An antibody facing this site on a Corynebacterium ribonuclease had two kinds of chemistry to satisfy at once. The largely helical surface mixed acidic side chains, which are costly to strip of water without a polar partner, with aromatic and aliphatic ones, which are best covered by closely fitting nonpolar groups.

Target sequence: MAECLKKYKTLPDDLMEHDVEQLESEYKPESFELNAENLKKAGKASCKNDELFEISKGYLVGDTEKFGEALMSDGGPEEKFGDVLDELGVPDDAPDKDKYMAATMSPLGVIMTCGDEFSGEELDKVNETIHGS

Starting antibody Fv: VH: DVQLQESGPSLVKPSQTLSLTCSVTGDSVSFGFWSWIRKFPGNRLEYMGYVDPYGIKNYNPSLKSRISITRDTSKNQYYLDLNSVTTEDTATYYCANLFGGYWGQGTLVTVSA VL: DIVLTQSPATLSVTPGNSVSLSCRASQSVDDRLHWYQQKSHESPRLLIKYASTLMSGIPSRFSGSGSGTDFTLSINSVETEDFGMYFCQQRYELPWTFGGGTKLEIK

Here is the predicted structure of the unmutated complex.
Amino acid sequence: MAECLKKYKTLPDDLMEHDVEQLESEYKPESFELNAENLKKAGKASCKNDELFEISKGYLVGDTEKFGEALMSDGGPEEKFGDVLDELGVPDDAPDKDKYMAATMSPLGVIMTCGDEFSGEELDKVNETIHGS
Amino acid sequence: DVQLQESGPSLVKPSQTLSLTCSVTGDSVSFGFWSWIRKFPGNRLEYMGYVDPYGIKNYNPSLKSRISITRDTSKNQYYLDLNSVTTEDTATYYCANLFGGYWGQGTLVTVSA
Amino acid sequence: DIVLTQSPATLSVTPGNSVSLSCRASQSVDDRLHWYQQKSHESPRLLIKYASTLMSGIPSRFSGSGSGTDFTLSINSVETEDFGMYFCQQRYELPWTFGGGTKLEIK
């Protein structure tokens, strides 16, 4: 636990690149690239939007309800994650999988971009979430 | 419309592994929180666990030593494996995405010698 | 684990009358309390999310209220199709848990 958290704090970009490689291996979006630059853009959009920041931080600290609800909303992921889709340049007529992939970059982008706003206790929870139960 | 359908054996012997498949249509298994819930005789519901959009698993601690939830994104399916079953595992098993409000119809699994 | 206690266990009602079903949590779950209906031989159906938000397609005679630890599902003028089991679920803290259920039956 403590070693994982120390590694996470000291090598956040390396950790985020690993998570991007895992996402890309399952699906490659058509309307934007999965890379560290776009992960930071998703984070920038999410860190500036209070609702998105709280939703993404919630997932990261193990409170998955609001993120799951937002991701699976009836209006699609663009209903809550519109700022992220806009920042990544995802067009309104993009494939649904592209919109879902873009939304899932929000938590990863938040920890990468404004993870310094997390307390030590919150970072402990992030480490637990990333490694599962 | 999103649909979920459970499939697998209806009878399993004690000490064996219970394996179920959830087939998903109308949405991608790659995104969302894909869960298993069971209902025991006597109407008690138990949340068993989920796999999340990142492939990360979260299991009910009461089952953690025996449960595995996996997905196959190419088949748009996800799976439940429950090891070392006993008669106390007799239940109706549901696959679900709780956040979207989508449930399968349920499959009764009886554990009996 | 957060324990949800539903009462009464069984509620007998004549159609046309109104009822209230209780769900009490062992600690605060804020508004992360959801209500399901399950009729015989059917899957649970989500009625109300976040304590009070009625799902699309659910009749307006259903309503929910409460926050924190005390929650109520109300059915105004019960209809014969409303009989069955009702469960509350919290999704505030893992593992997510369900209440023991209230059986709504014809008097």
């Amino acid at each position: 636990m403590a070693e994982c958290l120390k590694k996470y704090k000291t090598l956040p970009d390396d950790l985020m690149e690993h998570d991007v490689e895992q996402l890309e291996s399952e699906y490659k979006p058509e309307s934007f690239e999965l890379n560290a630059e776009n992960l930071k853009k998703a984070g920038k959009a999410s860190c500036k939007n209070d609702e998105l920041f709280e939703i993404s931080k919630g997932y990261l600290v193990g409170d998955t309800e609001k993120f799951g609800e937002a991701l699976m909303s009836d209006g699609g992921p663009e209903e809550k994650f519109g700022d992220v889709l806009d920042e990544l340049g995802v067009p309104d007529d993009a494939p649904d999988k592209d919109k879902y992939m873009a939304a899932t970059m929000s938590p990863l982008g938040v920890i990468m971009t404004c993870g310094d706003e997390f307390s030590g206790e919150e970072l402990d929870k992030v480490n637990e979430t990333i490694h599962g139960s | 419309d999103v649909q979920l359908q459970e499939s697998g054996p209806s009878l399993v012997k004690p000490s064996q592994t219970l394996s179920l498949t959830c087939s998903v249509t109308g949405d991608s298994v790659s995104f969302g929180f894909w869960s298993w819930i069971r209902k025991f005789p006597g109407n008690r519901l138990e949340y068993m666990g989920y796999v999340d959009p990142y492939g990360i698993k979260n299991y009910n601690p009461s089952l953690k030593s025996r449960i595995s939830i996996t997905r196959d994104t190419s088949k748009n399916q996800y799976y439940l494996d429950l090891n070392s079953v006993t008669t106390e595992d007799t239940a109706t098993y549901y696959c679900a995405n709780l956040f979207g409000g989508y449930w399968g119809q349920g499959t009764l699994v009886t554990v009996s010698a | 684990d957060i324990v949800l206690t539903q009462s009464p266990a069984t509620l007998s009602v004549t159609p046309g009358n109104s009822v209230s079903l209780s769900c009490r949590a062992s600690q605060s779950v804020d508004d992360r309390l959801h209500w399901y209906q399950q009729k015989s031989h059917e899957s649970p159906r989500l009625l109300i999310k976040y304590a009070s938000t009625l799902m699309s397609g659910i009749p307006s005679r259903f309503s929910g209220s409460g926050s924190g630890t005390d929650f109520t599902l109300s059915i105004n003028s019960v209809e014969t199709e409303d009989f069955g089991m009702y469960f509350c679920q919290q999704r505030y803290e893992l593992p997510w848990t369900f209440g023991g259920g209230t059986k709504l039956e014809i008097k």

All structures and binding effects described here were predicted by computation, and none was measured at the bench. Antibody residues are labelled heavy or light and numbered sequentially along each chain. Each trial made one swap in the working design, the best one found up to that point.

Trial 1 made heavy p.Phe31Ile in CDR-H1, and computed binding went down sharply. The phenylalanine had rested against target Lys97, Tyr100 and Met101. Isoleucine kept the first two but missed the methionine, and heavy Ile56 lost touch with target Ile130. A short, branched side chain probably could not span the surface that the ring had covered.

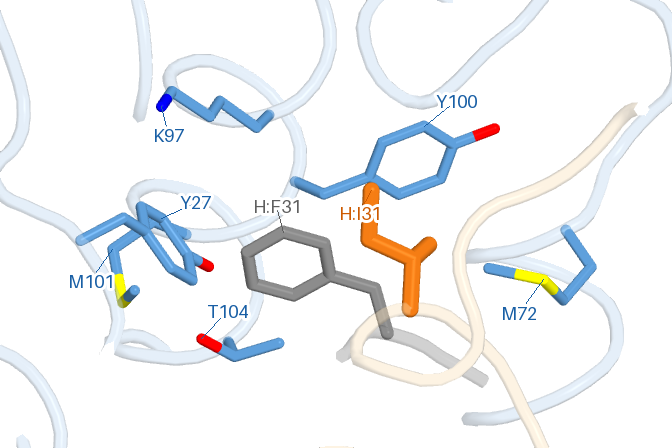
Heavy p.Phe31Ile is shown near target Lys97, Tyr100 and Met101, with the old side chain gray, the new one orange and target residues blue. Each close-up shows one of several predicted models, with close polar atoms joined by dashes; the text follows the consensus of the predictions, so the two can differ.

In trial 2, heavy p.Asp52Ser in CDR-H2 was strongly disfavored by the calculation. Serine, like aspartate, touched target Tyr59 and hydrogen-bonded to it, so the local contacts did not explain the drop. Elsewhere some contacts formed and others broke, including a lost hydrogen bond from light Tyr50 to target Glu65. The carboxylate's charge or reach may have mattered.

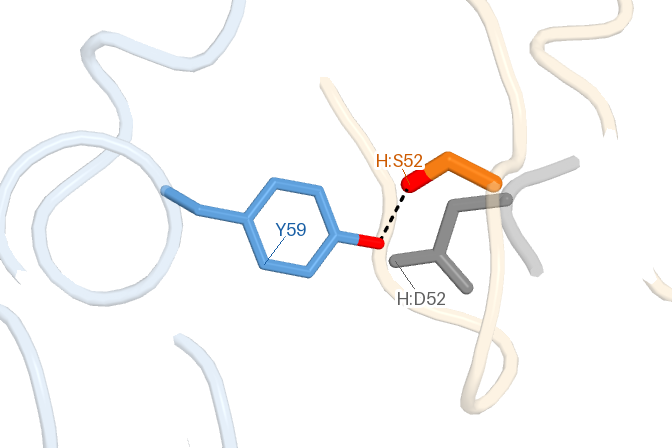
Heavy p.Asp52Ser is shown beside target Tyr59.

Trial 3, heavy p.Tyr54Phe in CDR-H2, was predicted to be neutral. Removing the hydroxyl cost a hydrogen bond to the backbone of target Thr104. The ring also left target Leu23 but picked up target Phe67 and Pro107, which perhaps compensated. The working design kept its tyrosine.

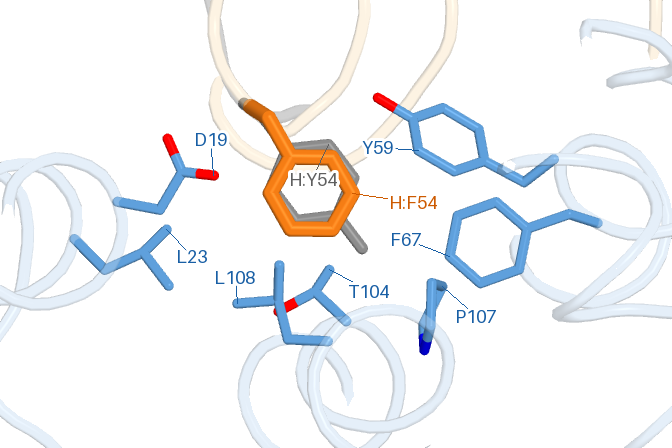
Heavy p.Tyr54Phe is shown among target Leu23, Tyr59, Phe67, Thr104 and Pro107.

Trial 4 introduced heavy p.Asp52His, which was predicted to be highly deleterious. No reliable binding pose emerged, leaving the new contacts unknown. A bulkier imidazole may have fitted poorly where aspartate had bonded to target Tyr59, though size alone could not also account for the serine result.

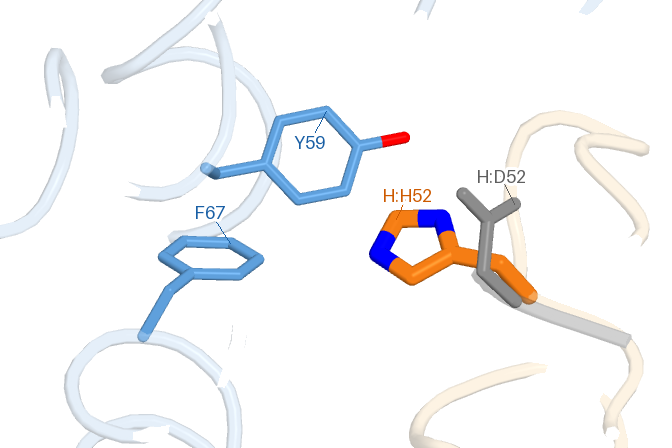
Heavy p.Asp52His is laid onto the earlier design's pose, beside target Tyr59 and Phe67.

With heavy p.Ser30Asn in CDR-H1, trial 5 saw computed binding go up. Serine had made no lasting contact, and asparagine only grazed target Glu26, Tyr27 and Lys97. New packing appeared farther off, where heavy Thr73, Phe99 and Tyr102 met target Glu26, Thr64 and Met72, respectively, while heavy Lys64 let go of target Ser133. The benefit may therefore have come from a small resettling of the interface. This swap entered the working design.

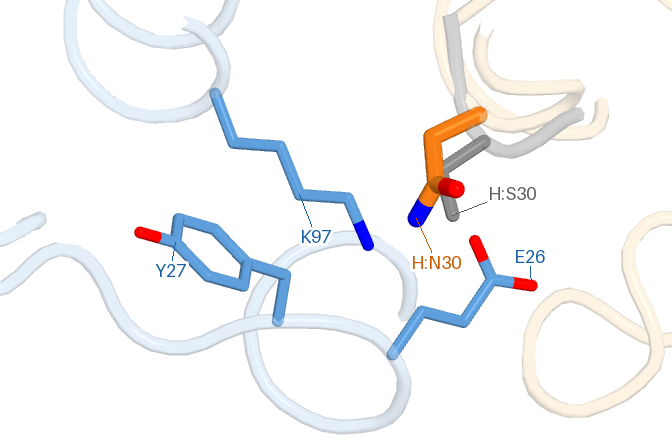
Heavy p.Ser30Asn is shown near target Glu26, Tyr27 and Lys97.

Trial 6 tested heavy p.Phe99Tyr in CDR-H3, and the calculation strongly disfavored it. Phenylalanine had lain along target Thr64, Glu65, Gly68 and Glu69, whereas tyrosine retained only the last. Heavy Asn97 and Tyr102 also lost target Met72. The added hydroxyl may have found no suitable partner in the old position and displaced the ring.

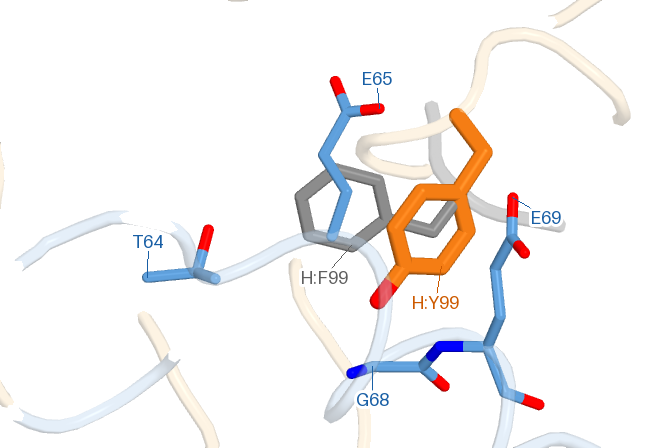
Heavy p.Phe99Tyr is shown against target Thr64, Glu65, Gly68 and Glu69.

Heavy p.Phe31Leu, in trial 7, sent computed binding far down. In this working design the ring had reached target Lys97, Tyr100, Met101 and Thr104, of which leucine touched only the methionine. Together with the isoleucine result, this suggested that the position needed a broad aromatic face as well as hydrophobicity.

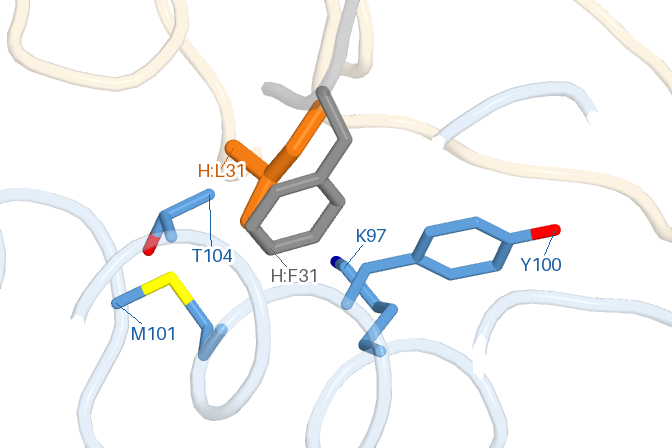
Heavy p.Phe31Leu is shown with target Lys97, Tyr100, Met101 and Thr104.

Trial 8 made heavy p.Ile56Val in CDR-H2, leaving computed binding about the same. Isoleucine had leaned on target Ile130, and valine, one carbon smaller, merely brushed it and target Tyr59, Thr129 and Gly132. That packing apparently contributed little. Isoleucine was retained.

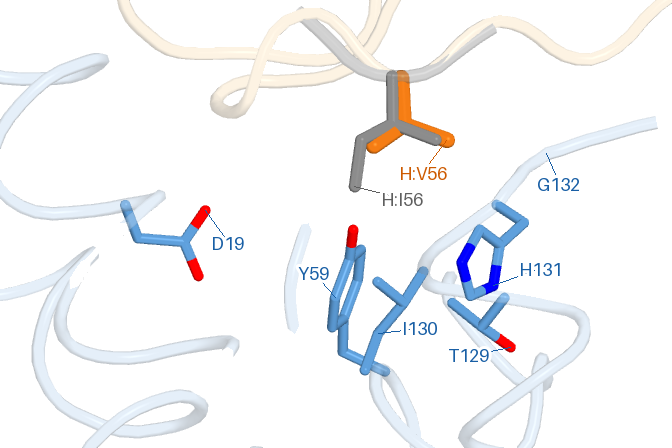
Heavy p.Ile56Val is shown near target Tyr59, Thr129, Ile130 and Gly132.

Trial 9 repeated heavy p.Tyr54Phe, now alongside heavy Asn30, and the swap was predicted to be deleterious. Again the bond to the target Thr104 backbone vanished, and the ring traded target Leu23 for target Phe67 and Pro107. This time it also gave up target Asp19, and heavy Ile56 parted from target Ile130. These extra losses might explain the difference from trial 3, a reminder that a swap's effect can depend on its background.

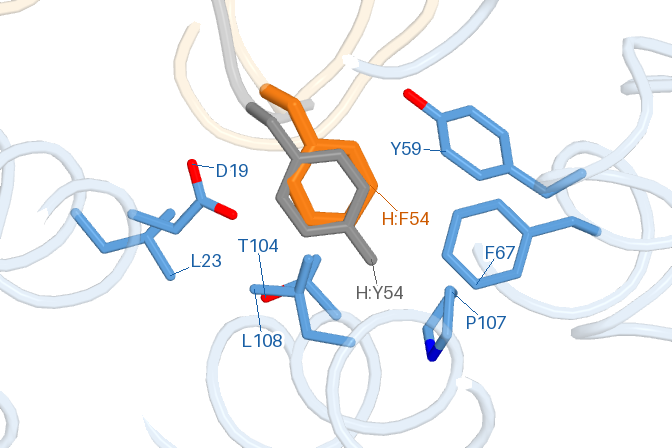
Heavy p.Tyr54Phe is shown among target Asp19, Leu23, Phe67, Thr104 and Pro107.

In trial 10, light p.Arg91Val in CDR-L3 was heavily disfavored by the calculation. Arginine had lain against target Glu65 and formed a salt bridge with it. The variant could not be placed on the target with confidence, but a short, uncharged valine cannot make that ion pair, a plausible reason for the loss.

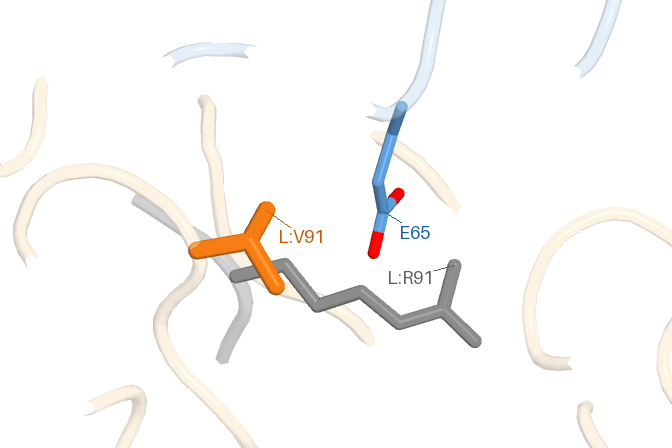
Light p.Arg91Val is shown beside target Glu65.

Trial 11 brought light p.Tyr50Arg into CDR-L2, and computed binding went down steeply. Tyrosine had contacted target Glu65 and Glu69, hydrogen-bonding to the latter. The new pose was too uncertain to interpret. Although arginine might seem suited to two glutamates, light Arg32, Lys49 and Arg91 already served this acidic patch, so another cation may have crowded like charges while sacrificing the ring's packing.

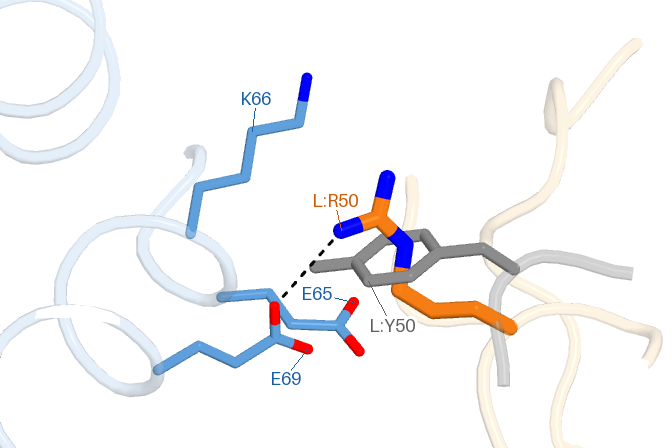
Light p.Tyr50Arg is shown near target Glu65, Lys66 and Glu69.

Trial 12, heavy p.Gly32Asn in CDR-H1, was favored by the calculation. Glycine had scarcely reached target Leu71, but asparagine settled against it, as did neighboring heavy Phe33. Heavy Phe31 gained target Leu23 and Tyr27 while releasing target Thr104. The added side chain probably filled a gap and adjusted how the flanking rings sat. The working design now carried both asparagines.

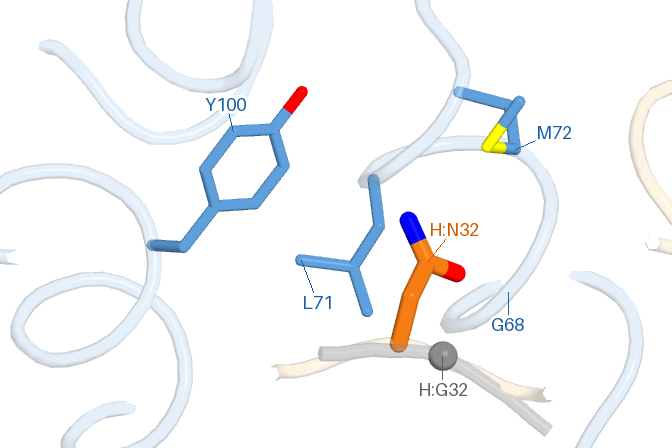
Heavy p.Gly32Asn is shown with target Gly68, Leu71, Met72 and Tyr100.

Trial 13 made the reversion heavy p.Asn30Ser, which was predicted to be neutral. Both side chains rested on target Lys97. With heavy Asn32 present, the earlier advantage of heavy Asn30 was no longer evident, perhaps because the loop now sat well with either residue. The asparagine stayed.

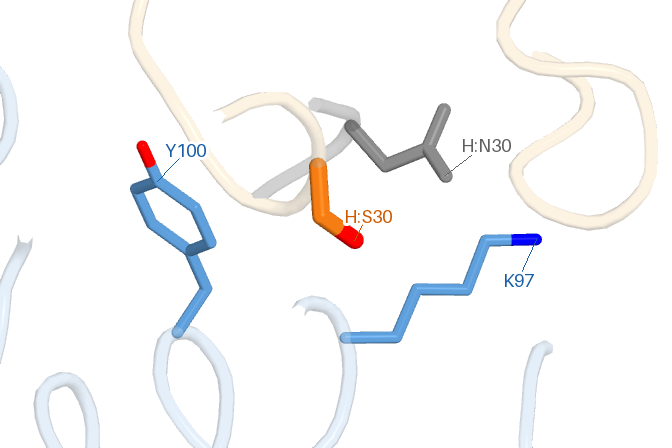
Heavy p.Asn30Ser is shown beside target Lys97 and Tyr100.

After heavy p.Phe99Trp in trial 14, computed binding was essentially unchanged. Unlike tyrosine, tryptophan preserved the phenylalanine's contacts. It also reached target Met72 and hydrogen-bonded to the side chain and backbone of target Glu65. The cost of removing water from those polar groups may have cancelled the gain, and the swap was not carried forward.

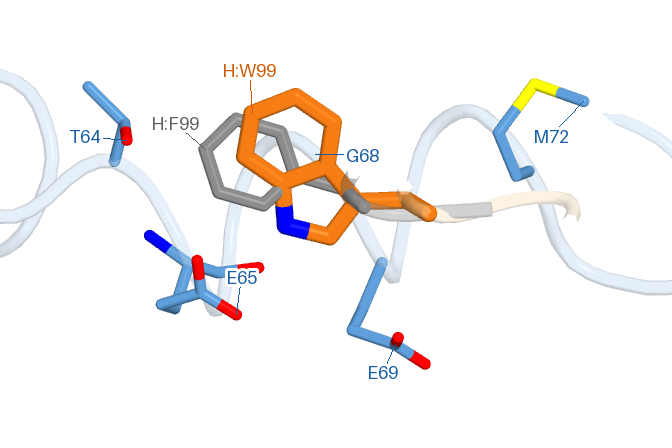
Heavy p.Phe99Trp is shown against target Thr64, Glu65, Gly68, Glu69 and Met72.

Trial 15 placed heavy p.Gly100Leu in CDR-H3, a swap predicted to be severely deleterious. Leucine pressed against target Met72, which glycine had only skimmed. However, heavy Asn32 and Phe33 both lost target Leu71, and heavy Pro53 lost target Phe67. The added bulk, or the loss of glycine's backbone freedom, seemingly bought local contact at the expense of neighboring loops.

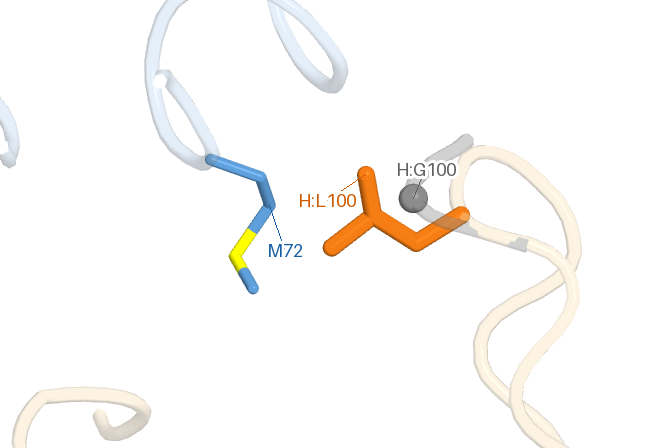
Heavy p.Gly100Leu is shown beside target Met72.

In trial 16, heavy p.Tyr54Leu was neither favored nor disfavored by the calculation. Leucine held on to target Tyr59, Thr104 and Leu108, while forgoing target Asp19, target Leu23 and the backbone hydrogen bond. Neither ring nor hydroxyl appeared essential in this background, so the similar losses in trial 9 were at best a partial explanation there. Tyrosine remained.

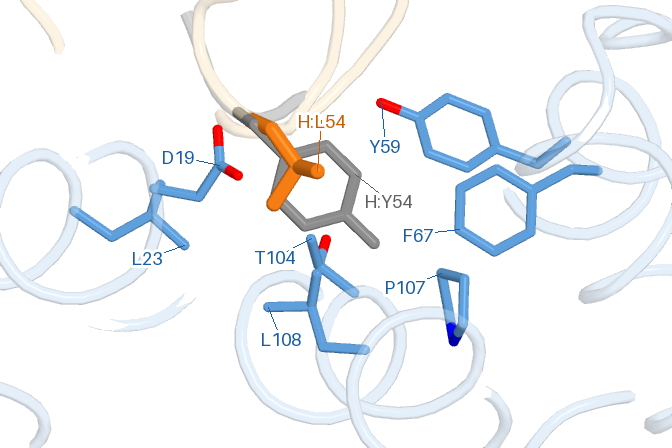
Heavy p.Tyr54Leu is shown among target Asp19, Leu23, Tyr59, Thr104 and Leu108.

The best design overall was that of trial 12, combining heavy p.Ser30Asn and heavy p.Gly32Asn. It was predicted to bind better than the starting antibody, and its interface was modelled with confidence.

Final antibody Fv: VH: DVQLQESGPSLVKPSQTLSLTCSVTGDSVNFNFWSWIRKFPGNRLEYMGYVDPYGIKNYNPSLKSRISITRDTSKNQYYLDLNSVTTEDTATYYCANLFGGYWGQGTLVTVSA VL: DIVLTQSPATLSVTPGNSVSLSCRASQSVDDRLHWYQQKSHESPRLLIKYASTLMSGIPSRFSGSGSGTDFTLSINSVETEDFGMYFCQQRYELPWTFGGGTKLEIK

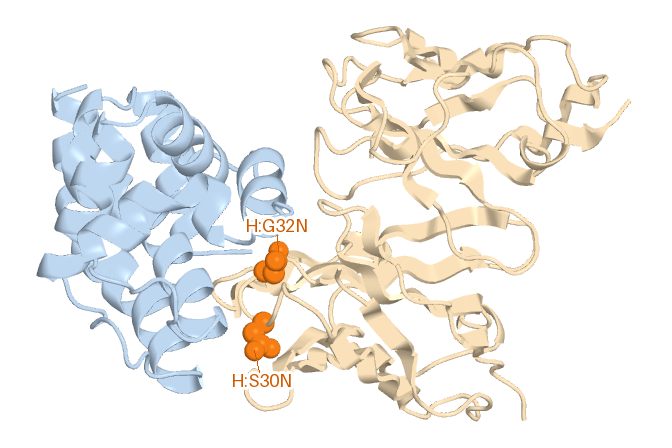
The whole final complex is shown with the target pale blue, the antibody pale orange and the side chains changed by heavy p.Ser30Asn and p.Gly32Asn as orange spheres.

Taken together, the predictions favored a heavy chain that covered the nonpolar surface closely: phenylalanine at heavy 31 against target Tyr100 and Met101, asparagine at heavy 32 against target Leu71, and phenylalanine or tryptophan at heavy 99 over target Gly68. Among polar partners, they favored keeping heavy Asp52 at target Tyr59, and light Arg91 and Tyr50 at target Glu65 and Glu69. Heavy 30 accepted serine or asparagine once heavy Asn32 was present, heavy 56 accepted isoleucine or valine, and heavy 54 accepted tyrosine or leucine, with phenylalanine less dependable. The predictions argued against aliphatic replacements at heavy 31, serine or histidine at heavy 52, tyrosine at heavy 99, leucine in place of heavy Gly100, arginine at light 50, and removing the salt bridge at light 91.